# Shaping an antibody Fv against a cupredoxin domain

The target was a cupredoxin domain-containing protein from Hyphomicrobiales.

Target sequence: MAVAFCGGALVAASPALAEDGPTLTLTVKDHKFDQAQPKAVANKPFTIIVKNLDQTPMEFESKSLRVEKIIKGGAEASFKIRALAPGKYKFEDEFHDKTAKGELVVE

Starting Fv, with heavy (HC) and light (LC) chains each numbered sequentially: VH: EVQLVESGGGLVQPGGSLRLSCAASGFTVSEYGMHWVRQAPGKGLEWVAYIFQEVELISYADSVKGRFTISADTSKNTAYLQMNSLRAEDTAVYYCARSLTPTSRAFAYWGQGTLVTVSS VL: DIQMTQSPSSLSASVGDRVTITCRASQSNVKWVAWYQQKPGKAPKLLIYSNSNLYSGVPSRFSGSRSGTDFTLTISSLQPEDFATYYCQQGKSTLYTFGQGTKVEIK

Predicted starting complex, target first:
Amino acid sequence: MAVAFCGGALVAASPALAEDGPTLTLTVKDHKFDQAQPKAVANKPFTIIVKNLDQTPMEFESKSLRVEKIIKGGAEASFKIRALAPGKYKFEDEFHDKTAKGELVVE
Amino acid sequence: EVQLVESGGGLVQPGGSLRLSCAASGFTVSEYGMHWVRQAPGKGLEWVAYIFQEVELISYADSVKGRFTISADTSKNTAYLQMNSLRAEDTAVYYCARSLTPTSRAFAYWGQGTLVTVSS
Amino acid sequence: DIQMTQSPSSLSASVGDRVTITCRASQSNVKWVAWYQQKPGKAPKLLIYSNSNLYSGVPSRFSGSRSGTDFTLTISSLQPEDFATYYCQQGKSTLYTFGQGTKVEIK
């Protein structure tokens, strides 16, 4: 009766969540990020995915987030971010920094 | 052991063309930023051109845009600078340089240079 | 169009002197500067990258710093082999610019 105990099935499925923490996706098109002030949760590691929809390369760069990578046109990159204290963390496409910049709000 | 060896310099008349080569060893040329930097006699350093082939990135100094073309051939592990419509002010020693890391803006490795003289 | 204005154009100093060379960026978005030494008839050599990082094999008497748009190379105790011309260099947005150079002469 009560096969509602999914403990065995849940145990089998749970290991797949390792390293899958929260994911923030940023998209660049026409040398602009789709989010000027994206949000993240303080004191938890997370992942940023940057998708470059333009046909020219970009450089995702942030000193405070400790990231720097050239992403060719049409490609994407994934960045594991350490747990952050509450605050604001600037980022940019260094190649187009007059239009492609933003500020991660961690709270 | 990273090494860069330039060749192809020489004497050329104004309006002429010349192709410089930068033979690389100890690394794969497409995986780093490759630069040309020139120095006119008795003058300072002037950056000329940049290629990072793996990410399809090329840029030029304004003084050479439309006249010079940077390229790289991974099968020969060589970068090139095709110089057209040469002018007297292009007279210089031309250095090939490689970035410290793929993303670094610093030039860690340099060749010994090749002299280009543009004179009528 | 980022210009790097280097000062002084030349200087004379004695062995053991502290020497300071300054490079000023024309735009505040210049974050990273490299420093090079060049002796007559030789290719330039990297001394400092990313403002303050000592390149491998460079003596510890060389140091670099940044204050706003001013970038500084310091030689704490000048040695006879330090007779050379020094250049700063920036590389914002894949456009690279050298300062005009500083010639250091030993008295």
């Amino acid at each position: 009766m009560a096969v509602a105990f999914c403990g065995g099935a849940l145990v089998a499925a749970s290991p797949a969540l390792a390293e899958d923490g929260p994911t923030l996706t940023l998209t660049v098109k026409d040398h602009k990020f789709d989010q000027a002030q994206p949000k993240a949760v303080a004191n938890k590691p997370f992942t940023i995915i940057v998708k470059n929809l333009d046909q020219t390369p970009m450089e995702f760069e942030s000193k405070s987030l400790r990231v720097e990578k050239i992403i060719k046109g049409g490609a994407e990159a994934s960045f594991k971010i350490r747990a952050l204290a509450p605050g604001k963390y600037k980022f940019e496409d260094e190649f187009h920094d007059k239009t492609a910049k933003g500020e991660l709000v961690v709270e | 052991e990273v090494q860069l060896v330039e060749s192809g310099g020489g004497l050329v008349q104004p309006g002429g063309s010349l192709r410089l080569s930068c033979a690389a060893s100890g690394f794969t040329v497409s995986e780093y930023g490759m630069h040309w930097v020139r120095q006119a006699p008795g003058k300072g350093l002037e950056w000329v051109a940049y290629i990072f082939q793996e990410v399809e990135l090329i840029s030029y100094a304004d003084s050479v845009k439309g006249r010079f073309t940077i390229s790289a051939d991974t099968s020969k592990n060589t970068a090139y600078l095709q110089m057209n419509s040469l002018r007297a002010e292009d007279t210089a020693v031309y250095y090939c340089a490689r970035s410290l890391t793929p993303t670094s803006r610093a030039f860690a490795y340099w060749g010994q240079g090749t002299l280009v003289t543009v004179s009528s | 169009d980022i210009q790097m204005t280097q000062s002084p154009s030349s200087l004379s100093a004695s062995v053991g002197d502290r020497v300071t060379i300054t490079c000023r960026a024309s735009q505040s978005n210049v974050k990273w500067v490299a420093w090079y030494q060049q002796k007559p008839g030789k290719a330039p050599k990297l001394l400092i990258y990313s403002n303050s990082n000592l390149y491998s094999g460079v003596p510890s008497r060389f140091s670099g710093s940044r204050s706003g748009t001013d970038f500084t190379l310091t030689i704490s105790s000048l040695q006879p082999e330090d007779f050379a011309t020094y250049y700063c260099q920036q590389g914002k947005s894949t456009l690279y610019t050298f300062g005009q150079g500083t010639k250091v002469e030993i008295k």

Every structure and binding outcome described here was computed, not measured.

## The HC loops and their LC neighbors

The first candidate made HC V55N, E56L and T103D in the starting design, which served as the template. V55 had packed against target I70, E56 had grazed target P57 and K72, and T103 had rested on target E68. It was predicted to bind much more weakly. No reliable pose emerged, but an aspartate beside E68 may have been repelled.

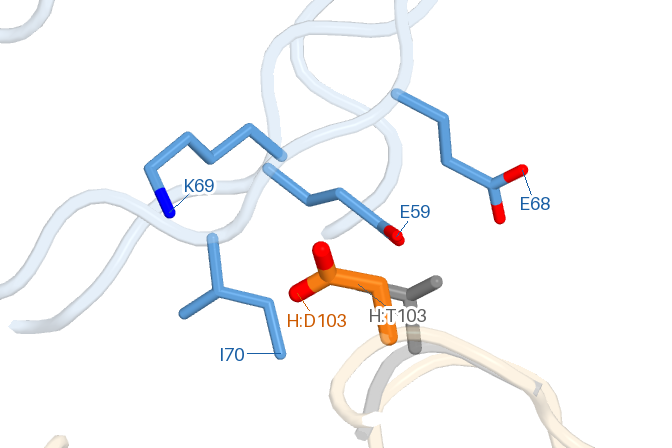
HC T103D near target E59, E68, K69 and I70, with the old side chain gray, the new one orange and target residues blue. Throughout, dashed lines are the polar contacts of just the one model drawn; the text counts only contacts that most of the models share.

Next came HC L57R and R105Y with LC K92S. L57 had packed on target P57 and F95, while R105 formed salt bridges with target E59, E61, E68 and E94, and K92 with target E94 and D97. Predicted binding was far weaker, and the placement uncertain. Removing two positive charges from such an acidic surface was a likely cause.

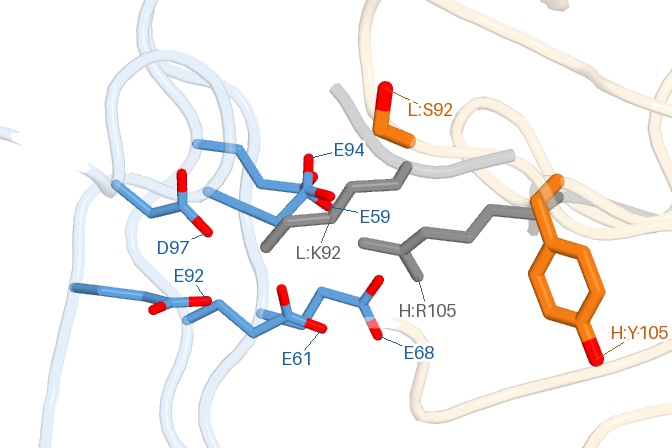
HC R105Y and LC K92S, overlaid on the template's pose, with target E59, E61, E68, E92, E94 and D97.

HC L57M and T103I were combined with LC S93E. Besides the packing at L57 and T103, this touched S93, which had hydrogen-bonded to target E94 and leaned on target F95. The candidate was expected to bind much more weakly. It found no dependable pose, perhaps because the glutamate added negative charge near the target's acids.

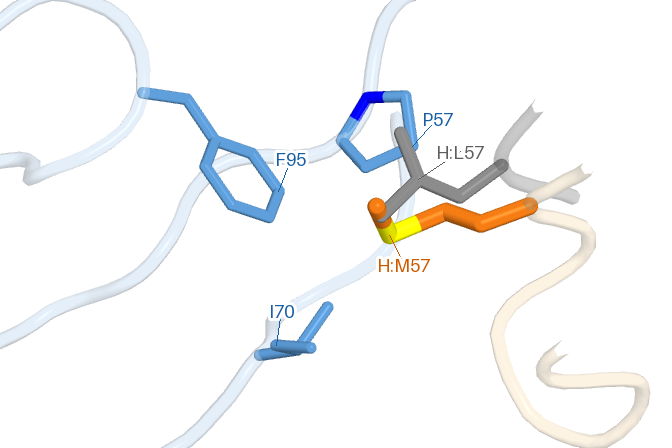
HC L57M beside target P57, I70 and F95.

HC T103K, LC W32N and LC S93R replaced the threonine on target E68, a tryptophan skimming target E61 and K63, and the serine bonded to target E94. Binding was predicted to weaken. With no trustworthy pose the cause stayed unclear, though adding positive charge was evidently not enough.

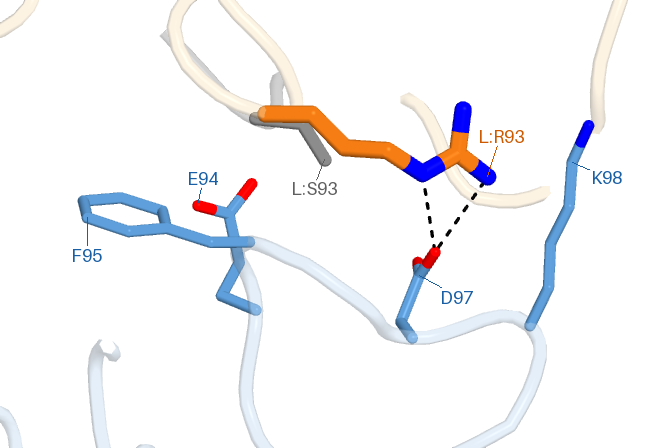
LC S93R near target E94, F95, D97 and K98.

Another candidate carried HC V55I, L57Y and R105E, altering both aliphatic contacts with target I70, P57 and F95 and the arginine among the glutamates. It was predicted to bind far more weakly. No firm pose was available, but reversing the charge inside an acidic cluster was the obvious suspect.

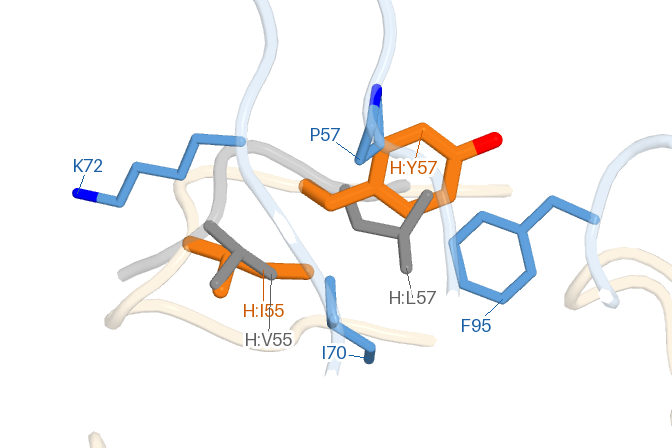
HC V55I and L57Y with target P57, I70, K72 and F95.

HC L57I and R105S were tried with LC N29R. The leucine had covered target P57 and F95, the arginine had bridged the glutamates, and N29 had only brushed target D97. Modelled binding was weaker, with no settled pose. An arginine at the edge apparently could not replace the central one.

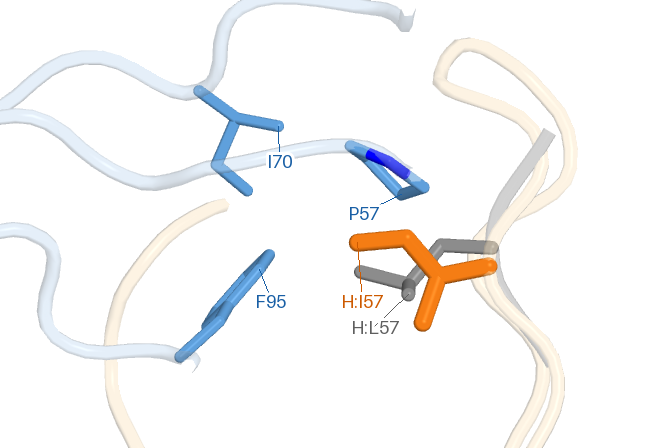
HC L57I against target P57, I70 and F95.

HC Y50S and R105E came with LC S93G. Y50 had made only glancing contact with target I70, whereas R105 and S93 both held target E94. This candidate was computed to bind much more weakly. Its pose was unresolved, and repulsion at HC 105 again offered a plausible explanation.

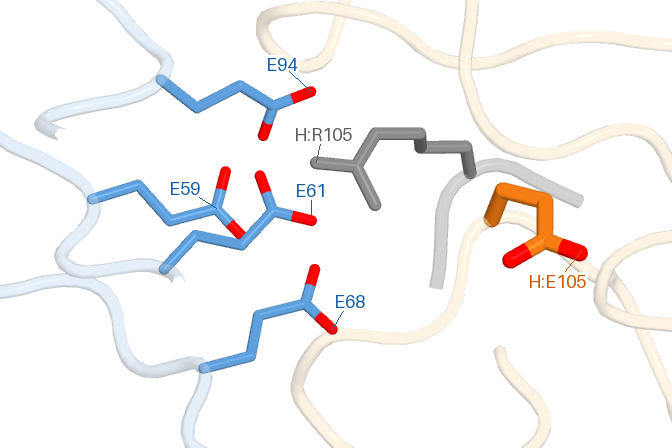
HC R105E among target E59, E61, E68 and E94.

HC Y50M, HC R105Y and LC N29H changed the marginal contacts with target I70 and D97, along with the salt-bridging arginine. The prediction was for far weaker binding, without a credible pose. Tyrosine can donate a hydrogen bond, but it probably could not stand in for a positive charge.

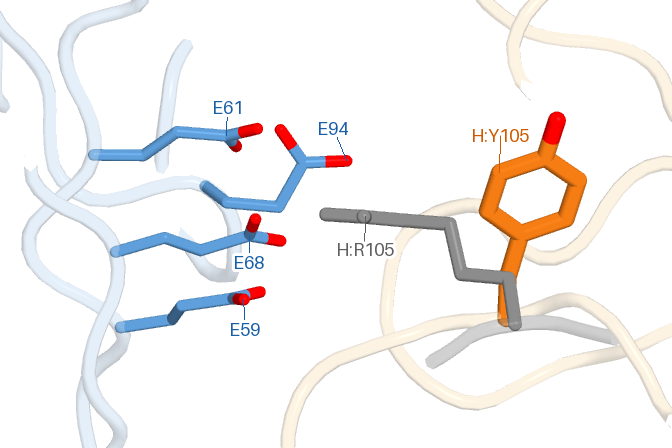
HC R105Y among target E59, E61, E68 and E94.

## LC CDR3 and the acidic loop

HC V55M joined LC K92S and S93G, replacing the valine on target I70 and two residues that gripped target E94. The candidate was predicted to bind much more weakly and could not be placed reliably. HC R105 was intact here, suggesting that it could not hold the interface alone.

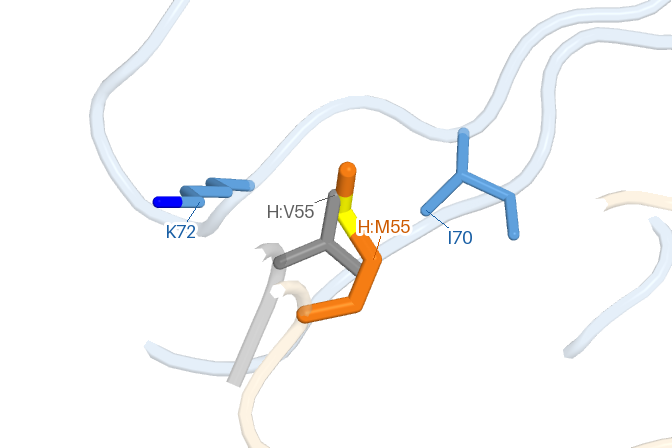
HC V55M near target I70 and K72.

LC K92R, S93N and T94A changed three consecutive residues. K92 had paired with target E94 and D97, S93 had hydrogen-bonded to target E94, and both S93 and T94 had touched target F95. This candidate was predicted to bind more tightly and became the template.

R92 kept the lysine's salt bridges and added one to target E92. N93 retained the hydrogen bond from its own backbone to target E94 but lost the one to that residue's backbone, and N93 and A94 both packed on F95. Arginine's broad charged group may have spanned the acids better, although no change was tested alone.

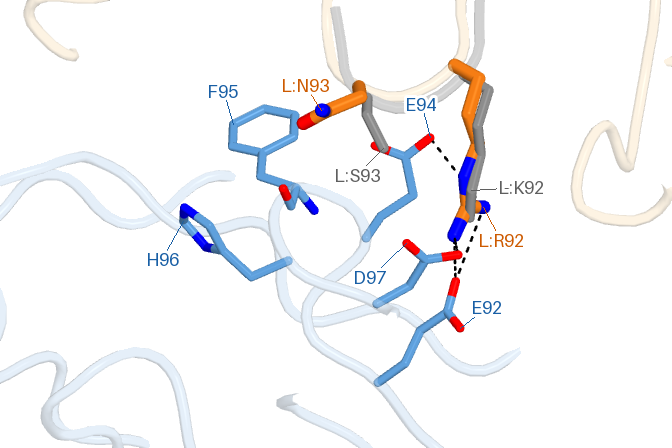
LC K92R and S93N with target E92, E94, F95, H96 and D97.

LC G91D, on its own, replaced a glycine that lay just within reach of target E94. Predicted binding was weaker, so the template stood. The aspartate put a like charge near E94, and HC R105 lost its salt bridge to target E61. These costs seemingly outweighed new hydrogen bonds from LC N93 to target E94 and D97.

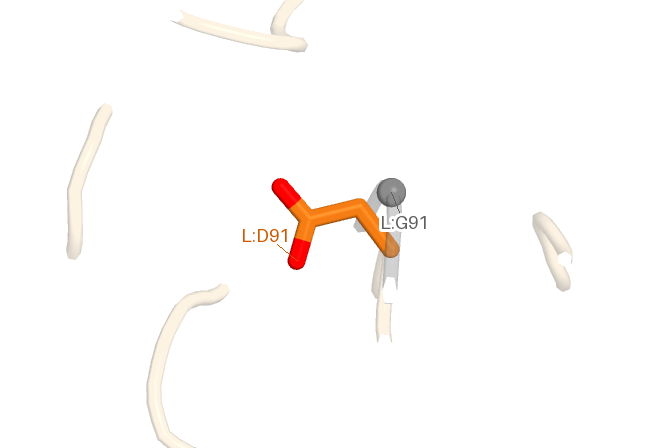
LC G91D, with no target residue close enough to be drawn.

HC V55I was then combined with LC K31I and R92K. V55 had packed on target I70, while K31 and R92 had both formed salt bridges with target E92. The candidate was expected to bind far more weakly and gave no reliable pose. Lysine at LC 92 had not reached E92 in the starting design, so that acid may have lost both partners.

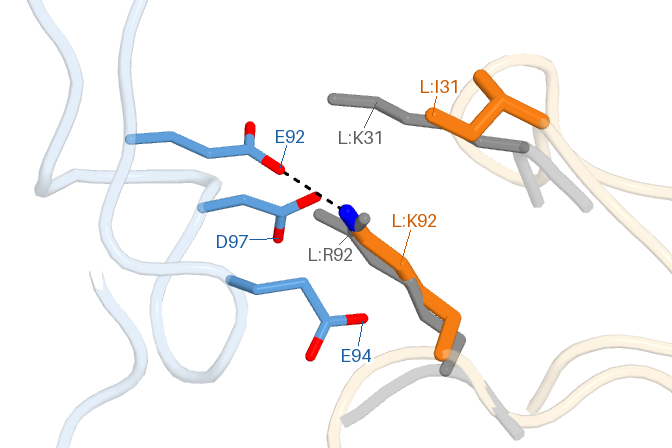
LC R92K and K31I near target E92, E94 and D97.

## The glutamate cluster and its surroundings

HC E56D, T103N and R105K came together. E56 had scarcely reached target P57 and K72, T103 lay against target E68 and K69, and R105 bridged target E59, E61, E68 and E94. The candidate was predicted to bind much more tightly and took over as template.

D56 formed a salt bridge with target K72, N103 kept its packing and added a hydrogen bond to the backbone of target I70, and HC L57 gained contact with I70. K105 gave up E61 but held the other glutamates. The new polar contacts probably helped while lysine preserved the charge, but their shares could not be separated.

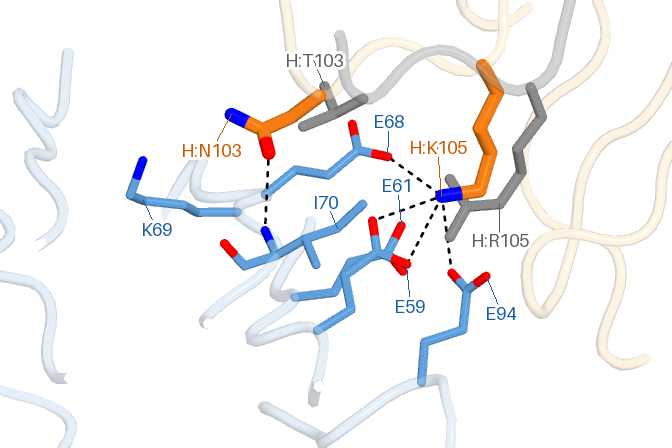
HC R105K and T103N with target E59, E61, E68, K69, I70 and E94.

LC W32Y was a single change at a tryptophan that, in this template, hydrogen-bonded to target E61 and packed on target K63. It was predicted to bind more tightly and was carried forward. Tyrosine kept both interactions and also packed against E61, so the smaller ring likely fitted this polar spot more snugly.

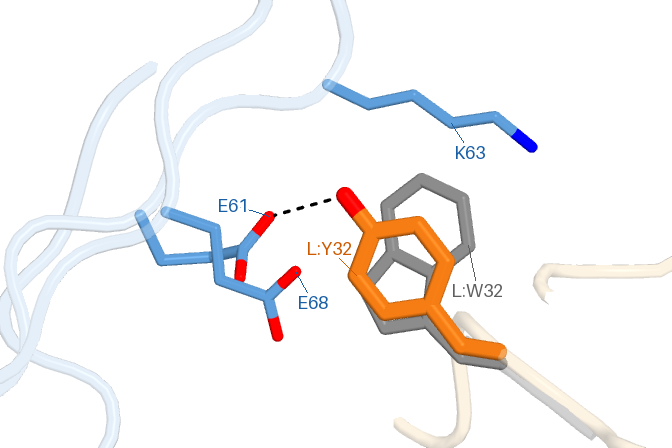
LC W32Y beside target E61, K63 and E68.

## The patch around target I70

HC F52I, HC P102D and LC Y55F followed. F52 had packed on target I70, and the other two had no consistent target contact. The candidate was predicted to bind more weakly and was set aside.

I52 hardly reached I70, and HC L57 lost contact with it too. HC N103 slipped from target K69 and HC K105 from target E68, although LC N29 and N93 gained hydrogen bonds to the E94–D97 loop. Losing the aromatic ring may have loosened the HC side, as might reshaping CDR3 by removing its proline.

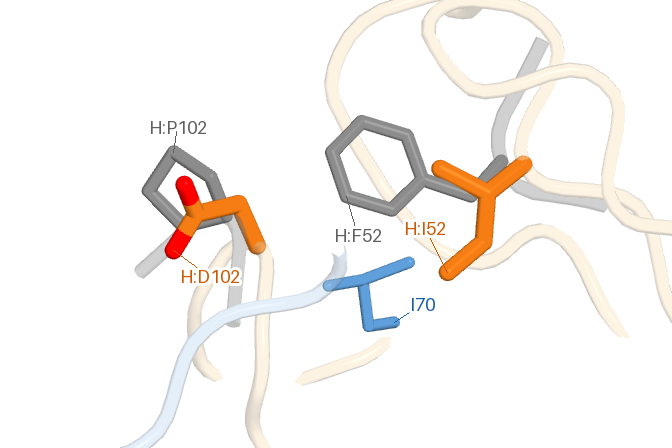
HC F52I next to target I70.

## What the target wants

The best design carried HC E56D, T103N and R105K with LC W32Y, K92R, S93N and T94A. It had a confidently modelled interface and was predicted to bind much more tightly than the start.

Its sequence was: VH: EVQLVESGGGLVQPGGSLRLSCAASGFTVSEYGMHWVRQAPGKGLEWVAYIFQEVDLISYADSVKGRFTISADTSKNTAYLQMNSLRAEDTAVYYCARSLTPNSKAFAYWGQGTLVTVSS VL: DIQMTQSPSSLSASVGDRVTITCRASQSNVKYVAWYQQKPGKAPKLLIYSNSNLYSGVPSRFSGSRSGTDFTLTISSLQPEDFATYYCQQGRNALYTFGQGTKVEIK

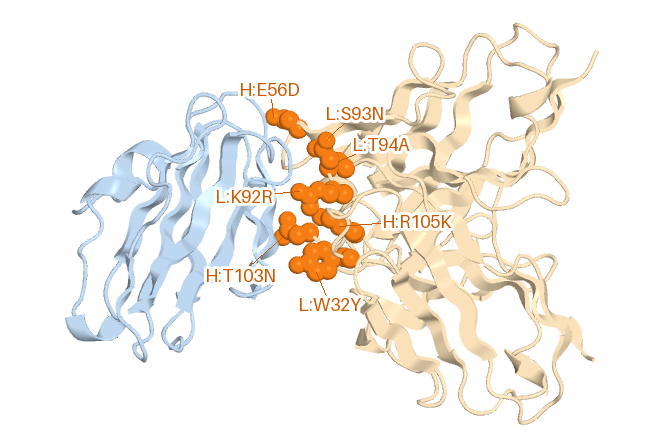
The whole final complex, with the target pale blue, the binder pale orange and side chains that differ from the start as orange spheres.

The predictions favored well-placed positive charges: lysine at HC 105 for target E59, E68 and E94, arginine at LC 92 for target E92 and D97, and lysine at LC 31 for E92. Hydrophobic HC F52, V55 and L57 covered target I70, with L57 extending to P57 and F95, while LC N93 and A94 also met F95.

Around these, the favored design used aspartate at HC 56 for target K72, asparagine at HC 103 for the I70 backbone, and tyrosine at LC 32 for E61 and K63. Only the tyrosine's predicted gain was isolated.

The predictions argued against aspartate at LC 91 and, from combined changes only, against removing the charge at HC 105, LC 92 or LC 31, placing acids beside the target's glutamates, or shrinking HC F52. Positive charge was not welcome everywhere, either: framework residue LC R66 still sat near the like charge of target K63.